The target is a bacterial copper chaperone, a small protein that ferries copper ions.

Its binding site spans helix, strand and loop, mixing charged side chains with small hydrophobic patches and accessible backbone. The binder is an antibody Fv, numbered sequentially along each chain. All structures and outcomes here are computed predictions, untested by experiment.

Target sequence: MTITLTVNGMNCGHCTQTITKAIMAIDAKATVETDIPSKTVKVSTEVDREKISAAVVDAGYDVLSIV

Starting working design: VH: QVQLVQSGAEVKKPGASVKVSCKGSGYTFTDYVMHWVRQAPGQRLEWIGEIIPADGSTKYNQKFKGRVTLTVDISASTAYMELSSLRSEDTAVYYCARGRPVGSTSGKFRIWGQGTLVTVSS VL: DVVMTQSPLSLPVTPGEPASISCRSSQSLLDSDGYNYLNWYLQKPGQSPQLLIYGGAYRASGVPDRFSGSGSGTDFTLKISRVEAEDVGVYYCMQTLQLPPTFGQGTKVEIK

Folding the sequences together gives this model.
């Protein structure tokens, strides 16, 4: 399953690494693709979308939408 | 779990200094900006300043310039706020709060310490 | 400093009824990235503040869907669709666009 989050505050490579690490901490098998210009995080995962979003928010970033 | 634990309540006389500690656990201490906020009895929350633990850089609310010093001990995952030349109006609960990830523009404070009451009385 | 003004400052409510809190800033909080740097916090009696809403409209994780935020620029609203006893406390808006970050006066919500 692929989930796309729109994220505010993801401005640099450290941000994308922190977001990736936060997601992989709840699903070690996840594939995470980040794109700073489009503010998107694409996640291939079996974990519930609400848990993925919560992990990103808890890491300090602003989730604006989930599709 | 991510946690900020602050030192205990303090009673001080006018003119003294106080140093409040804030220990972070459950996260990489150097990845986040640490903020300090206070609340006098019955008053609104008031931002004191911030510190970036990795390099020790600080920003202060102009109201406290010259009286506040923020520091960290990275090896102890602990932030400190020292306020000098205390006055009765400095009586407040002092909070640490984990702010934005370093490099981010996100400005929300999701994780707060439990607060430290500092009472300044003669 | 950006001045944050809340109304009302006191809001007695009947359980099960809606509540609405206004927050106005002296400057626009909408940045060029299209994001409103406005957060809402609830401080329950004897507790630290807890984040409810970020970006003017987005619920923090674990926040019930009876809480909603709206508005943009200088005018923001927090709504509680059906107030519950656990919702009592002081609600603060906070701006984080300009240094220093500044808070509103607070709105005390209590059961009447």
């Amino acid at each position: 399953m692929t989930i796309t989050l729109t994220v505010n505050g993801m401005n640099c490579g450290h941000c994308t690494q922190t977001i990736t690490k936060a997601i992989m901490a709840i699903d070690a098998k996840a594939t995470v693709e980040t794109d700073i210009p489009s503010k998107t995080v694409k996640v291939s995962t079996e974990v519930d979308r609400e848990k993925i979003s919560a992990a990103v928010v808890d890491a300090g970033y602003d989730v604006l939408s989930i599709v | 779990q991510v946690q900020l634990v602050q030192s205990g309540a303090e009673v001080k006389k006018p003119g003294a200094s106080v140093k409040v500690s804030c220990k972070g656990s459950g996260y990489t201490f150097t990845d986040y900006v640490m903020h300090w906020v206070r609340q006098a009895p019955g008053q609104r929350l008031e931002w004191i300043g911030e510190i970036i633990p990795a390099d020790g850089s600080t920003k202060y609310n102009q109201k406290f310039k010259g009286r506040v010093t923020l520091t960290v001990d990275i090896s102890a995952s602990t932030a400190y706020m020292e306020l000098s030349s205390l006055r009765s109006e400095d009586t407040a609960v002092y909070y640490c709060a984990r702010g934005r990830p370093v490099g981010s523009t996100s400005g929300k404070f999701r994780i707060w310490g439990q607060g430290t009451l500092v009472t300044v009385s003669s | 400093d950006v001045v944050m003004t809340q109304s009302p400052l006191s809001l007695p409510v009947t359980p099960g009824e809606p509540a609405s809190i206004s927050c106005r800033s002296s400057q626009s909080l909408l940045d060029s990235d299209g994001y409103n740097y406005l957060n809402w916090y609830l401080q329950k009696p004897g507790q630290s503040p807890q984040l409810l809403i970020y970006g003017g409209a987005y619920r923090a994780s674990g926040v019930p869907d009876r809480f909603s935020g709206s508005g943009s620029g200088t005018d923001f609203t927090l709504k509680i669709s059906r107030v519950e006893a656990e919702d009592v406390g002081v609600y603060y808006c906070m701006q984080t666009l300009q240094l220093p970050p500044t808070f509103g006066q607070g709105t005390k919500v209590e059961i009447k």

## Candidate 1

The swaps are heavy Asp31→Trp / light Tyr54→Asn. The CDR-H1 aspartate only grazes target His14, while the framework tyrosine rests on target Asp62 and Val63 and hydrogen-bonds to the latter's backbone. Predicted affinity decreases sharply. No reliable pose emerges; losing the tyrosine's contacts is a plausible cause, though neither swap is isolated.

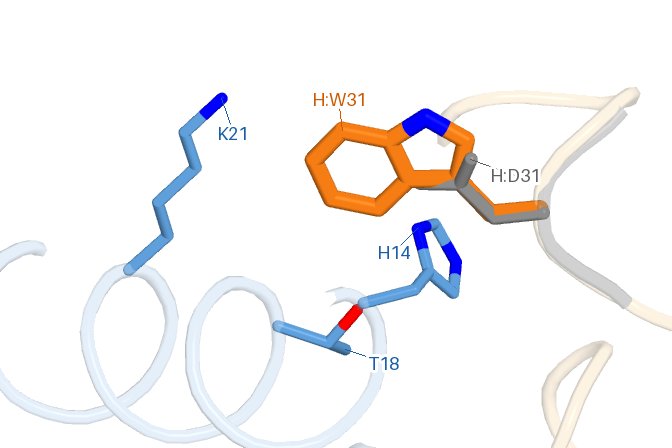
Heavy Asp31→Trp near target His14, Thr18 and Lys21, with the old side chain gray, the new orange and target residues blue. Only one of the repeated predictions is pictured each time, with dashes for its possible hydrogen bonds; only those that persist from model to model count as bonds in the text.

## Candidate 2

Heavy Asp31→Ala / heavy Tyr32→Val changes that aspartate and its neighbor, which lies against target Ala59 and hydrogen-bonds to its backbone. The calculation strongly disfavors the pair. The pose is uncertain, but valine has no hydroxyl to keep that bond.

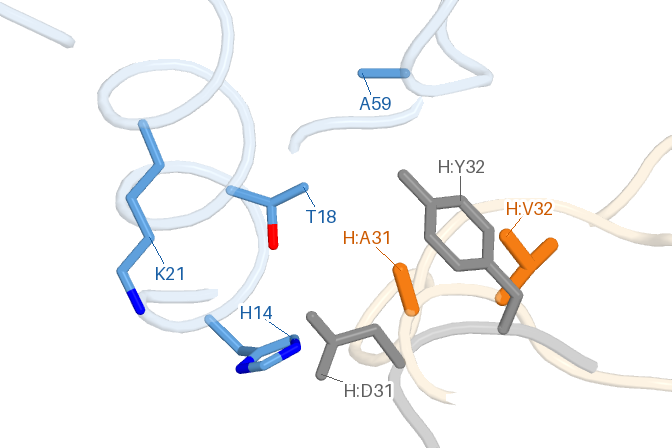
Heavy Asp31→Ala / heavy Tyr32→Val near target His14 and Ala59.

## Candidate 3

Heavy Tyr32→Lys / light Tyr35→Thr / light Tyr58→Glu replaces three rings. The first touches target Ala59, the second (CDR-L1) target Asn8, Asp62 and Leu64, and the third (CDR-L2) target Leu64. Predicted binding is much weaker. The model cannot place the antibody confidently, perhaps because so much aromatic packing disappears.

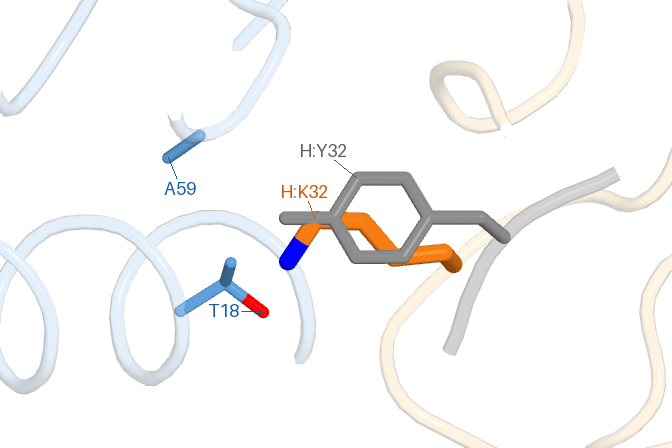
Heavy Tyr32→Lys beside target Thr18 and Ala59.

## Candidate 4

Next comes heavy Pro101→Val / light Tyr58→Trp / light Ser61→Val. The CDR-H3 proline sits against target Gly60 and Tyr61; the two CDR-L2 residues meet target Leu64 and Ala54, respectively. By the model, this candidate is far less likely to bind. Without a dependable pose, a loss of proline's loop rigidity is only a guess.

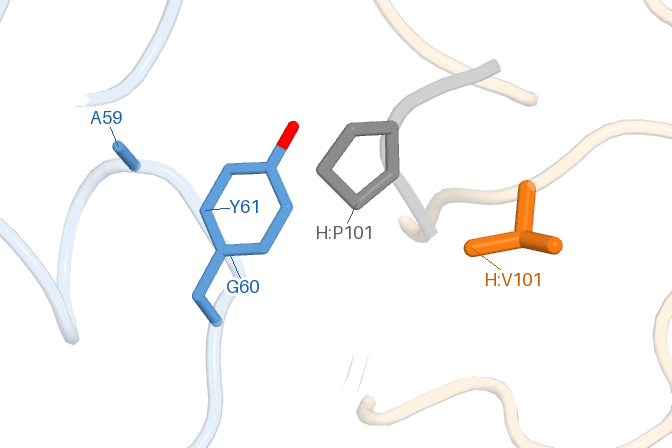
Heavy Pro101→Val, overlaid on the earlier pose, near target Gly60 and Tyr61.

## Candidate 5

Light Tyr54→His / light Ser61→Trp alters the ring on target Asp62 and Val63 and the serine on target Ala54. The result is inferior by the score. Its contacts are unresolved: histidine may fall short of the backbone bond, or tryptophan may crowd the helix.

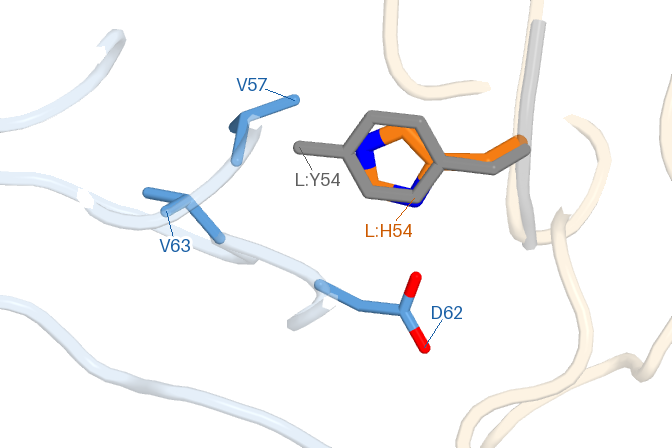
Light Tyr54→His with target Val57, Asp62 and Val63.

## Candidate 6

The swaps are heavy Lys108→Met / light Asp33→Glu / light Ala60→Leu. The CDR-H3 lysine forms a salt bridge with target Asp62 and hydrogen-bonds to the backbone of target Gly60 and Tyr61. The CDR-L1 aspartate bonds through its backbone to target Lys39; the CDR-L2 alanine has no steady partner.

Predicted affinity increases, and this becomes the working design. Methionine lies against target Val57 and Asp62, glutamate forms a salt bridge with target Lys39, and leucine brushes target Val57. Light Tyr37 also gains a hydrogen bond to target Asn8. Hydrophobic packing and glutamate's longer reach may both contribute.

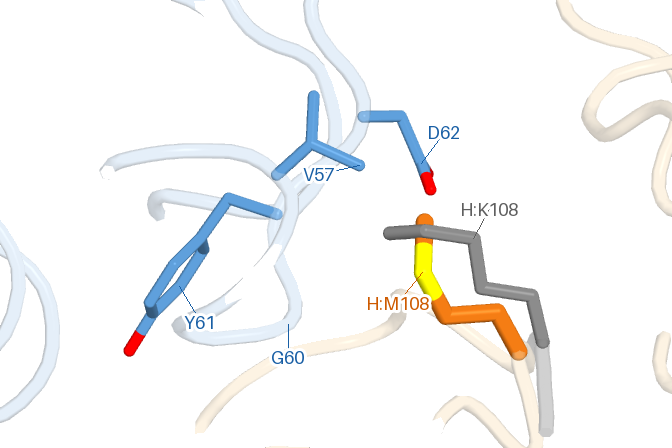
Heavy Lys108→Met among target Val57, Gly60, Tyr61 and Asp62.

## Candidate 7

Heavy Val102→Leu / heavy Gly103→Thr / light Tyr54→Trp enlarges three residues. In CDR-H3, the valine's backbone bonds to target His14, and the glycine skims target Asn11, Cys12 and Cys15. The tyrosine covers target Val57, Asp62 and Val63. Predicted binding is far weaker. No convincing pose results, possibly because the added bulk does not fit.

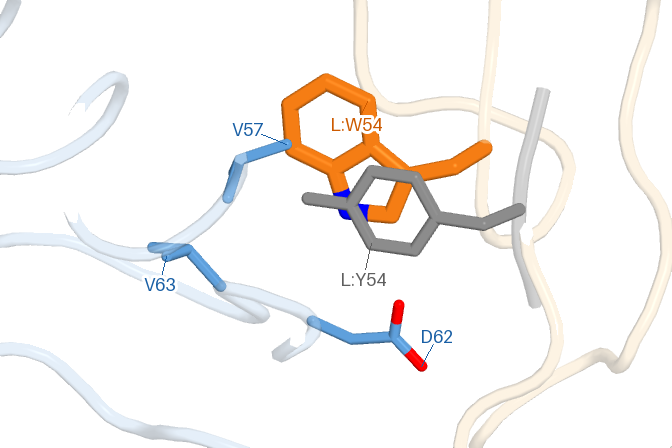
Light Tyr54→Trp with target Val57, Asp62 and Val63.

## Candidate 8

Heavy Arg110→Ile / light Leu29→Val replaces a CDR-H3 arginine, salt-bridged to target Asp58, and a CDR-L1 leucine with no stable target contact. The calculation favors the pair, and both carry forward. Isoleucine meets target Val57, heavy Met108 gains contact with target Tyr61, and light Val29 stays off the interface. Nonpolar packing may suit this spot, although the light swap could act indirectly.

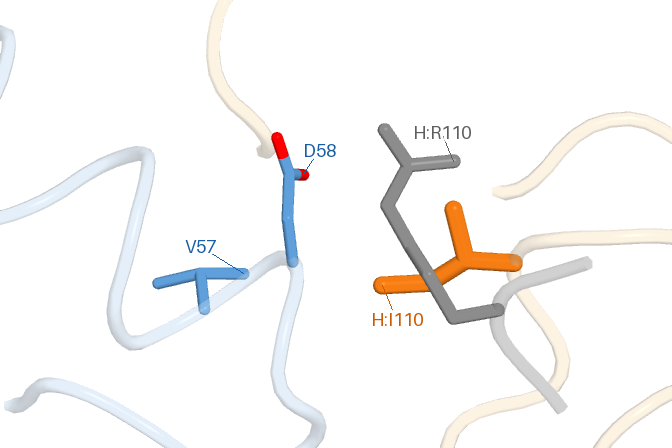
Heavy Arg110→Ile beside target Val57 and Asp58.

## Candidate 9

Light Tyr35→Ala / light Tyr58→Pro replaces both rings on target Leu64; the first also touches target Asn8 and hydrogen-bonds to target Asp62. Predicted affinity decreases greatly. Alanine and proline only graze target Asn8 and Val63, respectively, and light Tyr54 loses its packing against that valine. Uncovering the strand surface probably explains the drop.

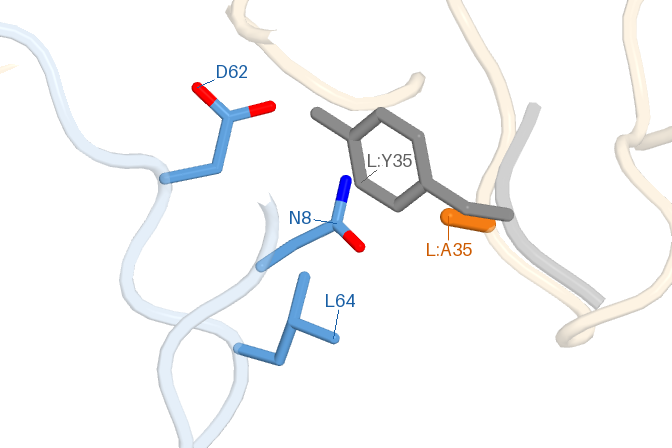
Light Tyr35→Ala with target Asn8, Asp62 and Leu64.

## Candidate 10

Heavy Ile110→Met / light Tyr35→Asn changes the isoleucine on target Val57 and the ring spanning target Asn8, Asp62 and Leu64. The model rates this candidate less likely to bind. Methionine touches target Val57 and Asp58, while asparagine packs and hydrogen-bonds with target Asn8 alone. The ring's lost reach may outweigh these additions.

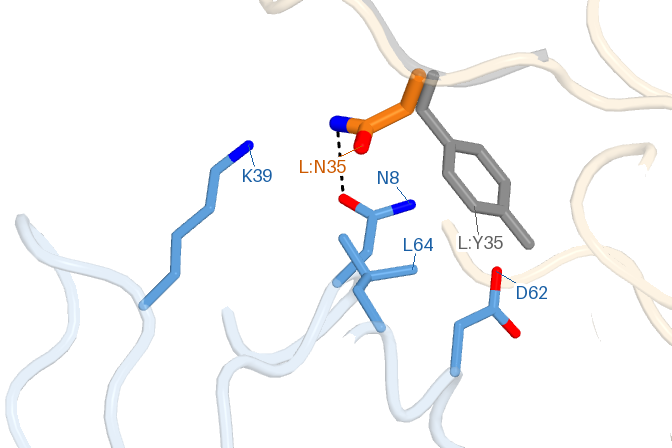
Light Tyr35→Asn with target Asn8, Lys39, Asp62 and Leu64.

## Candidate 11

The swaps are heavy Tyr32→Phe / heavy Met108→Gly / light Leu60→Tyr. The old tyrosine bonds to target Ala59, the methionine covers target Val57 and Gly60 through Asp62, and the leucine brushes target Val57. By the score, the result is far inferior.

Phenylalanine keeps the packing without the bond, glycine makes no lasting contact, and heavy Ser106 trades its bond to target Gly60 for contact with target Asn8. These losses apparently outweigh the new tyrosine's packing against target Val57 and hydrogen bond to target Asp58.

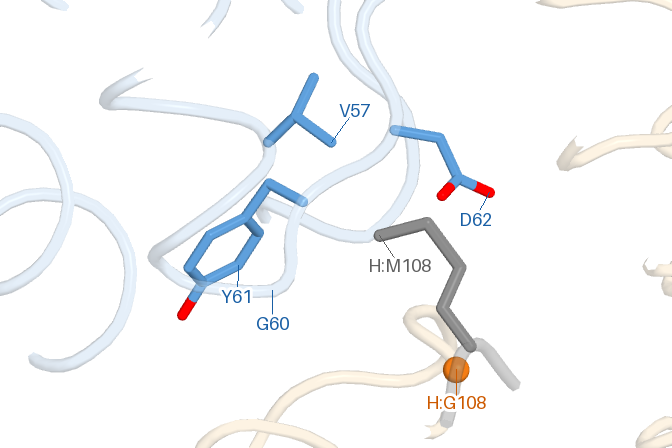
Heavy Met108→Gly among target Val57, Gly60, Tyr61 and Asp62.

## Candidate 12

Heavy Ile110→Ala / light Tyr35→Thr shortens the side chain on target Val57 and the one across target Asn8, Asp62 and Leu64. Predicted binding is stronger, making this the working design.

Alanine has no steady contact, and threonine packs and hydrogen-bonds with target Asn8. The backbones of heavy Thr105 and Gly107 gain bonds to target Asn11 and Asp62, respectively, while heavy Ser104 and Met108 lose contact with target Tyr61. The smaller alanine may let CDR-H3 settle differently.

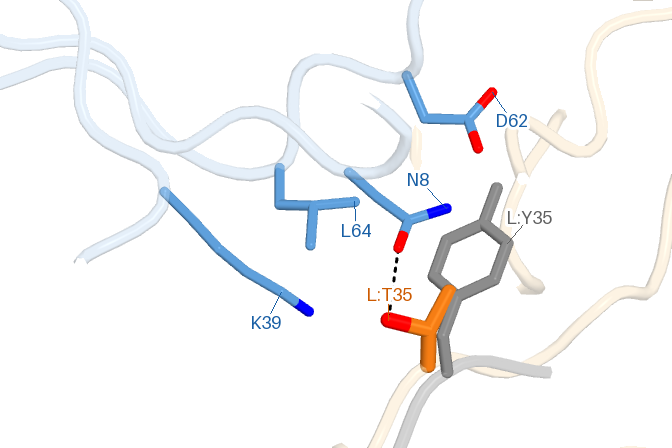
Light Tyr35→Thr with target Asn8, Lys39, Asp62 and Leu64.

## Candidate 13

Heavy Ala110→Arg / light Glu33→Asp / light Thr35→Tyr restores three starting residues. The alanine has no partner, the glutamate pairs with target Lys39, and the threonine bonds to target Asn8. The calculation disfavors the combination.

Arginine and tyrosine regain their earlier partners, and aspartate keeps the salt bridge. Heavy Gly103 gains a backbone bond to target Asn11, but heavy Thr105 loses its own, and heavy Gly107 and Met108 lose theirs to target Asp62, which may explain the decline.

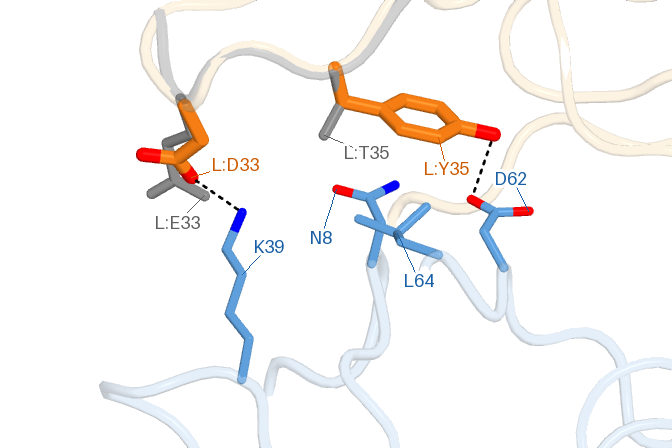
Light Thr35→Tyr / light Glu33→Asp with target Asn8, Lys39, Asp62 and Leu64.

## Candidate 14

Light Thr35→Tyr alone replaces the threonine on target Asn8. Predicted affinity increases, and the working design takes the swap. The ring again spans target Asn8, Asp62 and Leu64, hydrogen-bonding to the aspartate. Heavy Gly103 gains a backbone bond to target Asn11, though light Tyr54 leaves target Val57.

Since tyrosine is favored here, candidate 12 probably owes its gain to heavy Ala110, and candidate 13 its loss to heavy Arg110, light Asp33 or both.

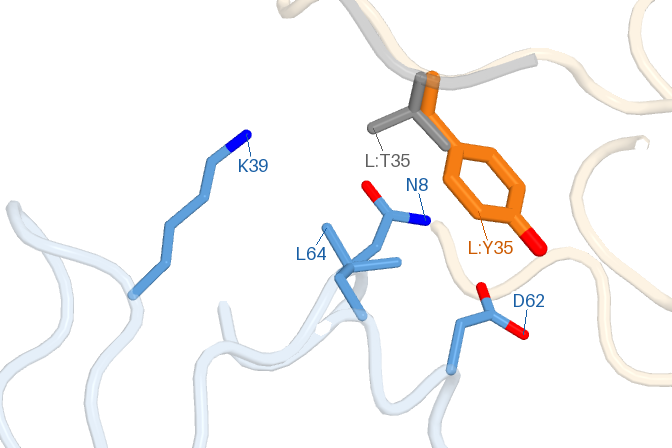
Light Thr35→Tyr with target Asn8, Lys39, Asp62 and Leu64.

## Candidate 15

Heavy Tyr32→Asp / heavy Arg98→Trp changes CDR-H1 and CDR-H3 residues that hydrogen-bond to the backbone of target Ala59 and Asp58, respectively. Binding becomes far less likely, by the model. No trustworthy pose remains; both bonds are probably lost, and the new aspartate may be repelled by target Asp58.

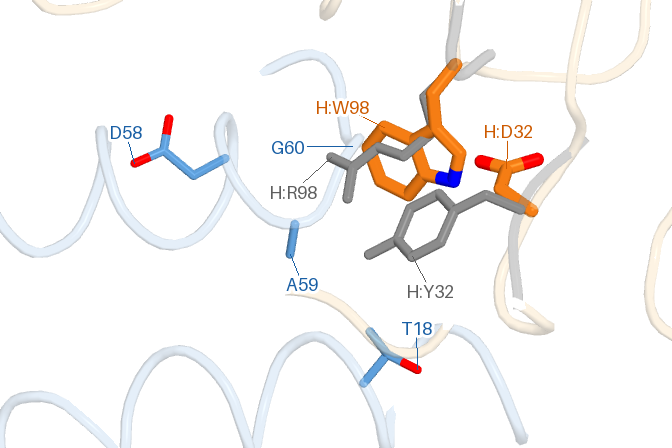
Heavy Tyr32→Asp / heavy Arg98→Trp, overlaid on the earlier pose, near target Asp58 and Ala59.

## Candidate 16

Heavy Met108→Ala trims a residue that covers target Val57, Gly60 and Asp62 and bonds to the last through its backbone. Predicted binding is much weaker. Alanine holds no steady contact, and heavy Gly107 also loses its bond to target Asp62. This single swap suggests that methionine both fills the surface and steadies the loop.

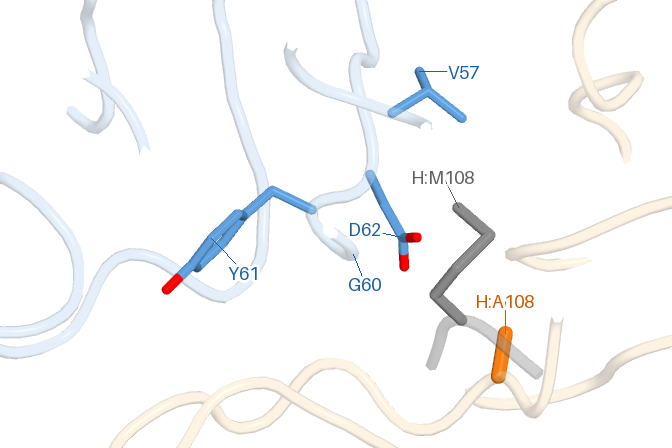
Heavy Met108→Ala among target Val57, Gly60, Tyr61 and Asp62.

## Candidate 17

The swaps are heavy Ser104→Arg / light Glu33→Lys / light Tyr37→Phe. The CDR-H3 serine bonds to the backbone of target Gly9, the glutamate to target Lys39, and the CDR-L1 tyrosine to target Asn8. The calculation heavily disfavors the set. With the pose uncertain, crowding by arginine, repulsion between lysines and the missing hydroxyl all remain possible causes.

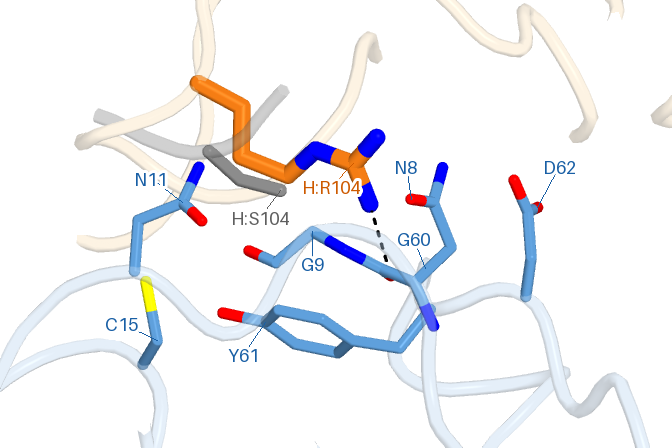
Heavy Ser104→Arg near target Asn8, Gly9, Asn11 and Tyr61.

## What the target wants

The best design is candidate 14: VH: QVQLVQSGAEVKKPGASVKVSCKGSGYTFTDYVMHWVRQAPGQRLEWIGEIIPADGSTKYNQKFKGRVTLTVDISASTAYMELSSLRSEDTAVYYCARGRPVGSTSGMFAIWGQGTLVTVSS VL: DVVMTQSPLSLPVTPGEPASISCRSSQSVLDSEGYNYLNWYLQKPGQSPQLLIYGGAYRLSGVPDRFSGSGSGTDFTLKISRVEAEDVGVYYCMQTLQLPPTFGQGTKVEIK

Far superior to the start by the score, with a confidently modelled interface, it carries heavy Lys108→Met / heavy Arg110→Ala / light Leu29→Val / light Asp33→Glu / light Ala60→Leu. None of these light swaps is tested alone.

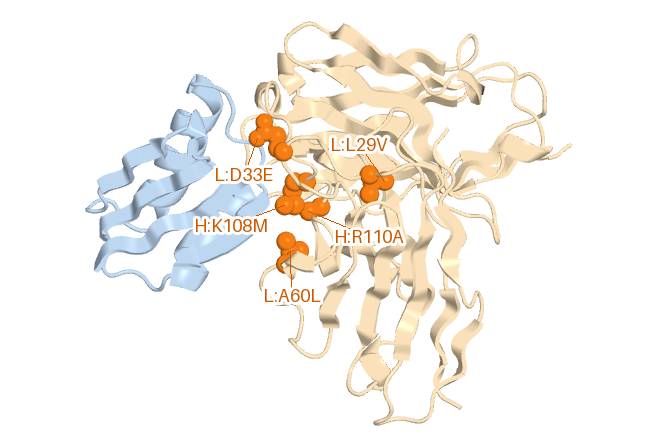
The final complex, with target pale blue, binder pale orange and side chains that differ from the start as orange spheres.

The predictions favor a long, nonpolar methionine at heavy 108 and a small alanine at heavy 110, with CDR-H3 bonding through its backbone to target Asn11 and Asp62. They favor tyrosine at light 35, where one residue both packs and hydrogen-bonds. On the less direct evidence of combined swaps, they also support glutamate at light 33 facing target Lys39, tyrosines at heavy 32 and light 37, 54 and 58, and retaining heavy Arg98 and Pro101.

The calculations argue against shrinking heavy 108, stripping the tyrosines, or, more tentatively, adding bulk at heavy 102 to 104. A salt bridge need not be kept for its own sake: the best predicted binder gives up those to target Asp58 and Asp62 and gains packing and backbone hydrogen bonds.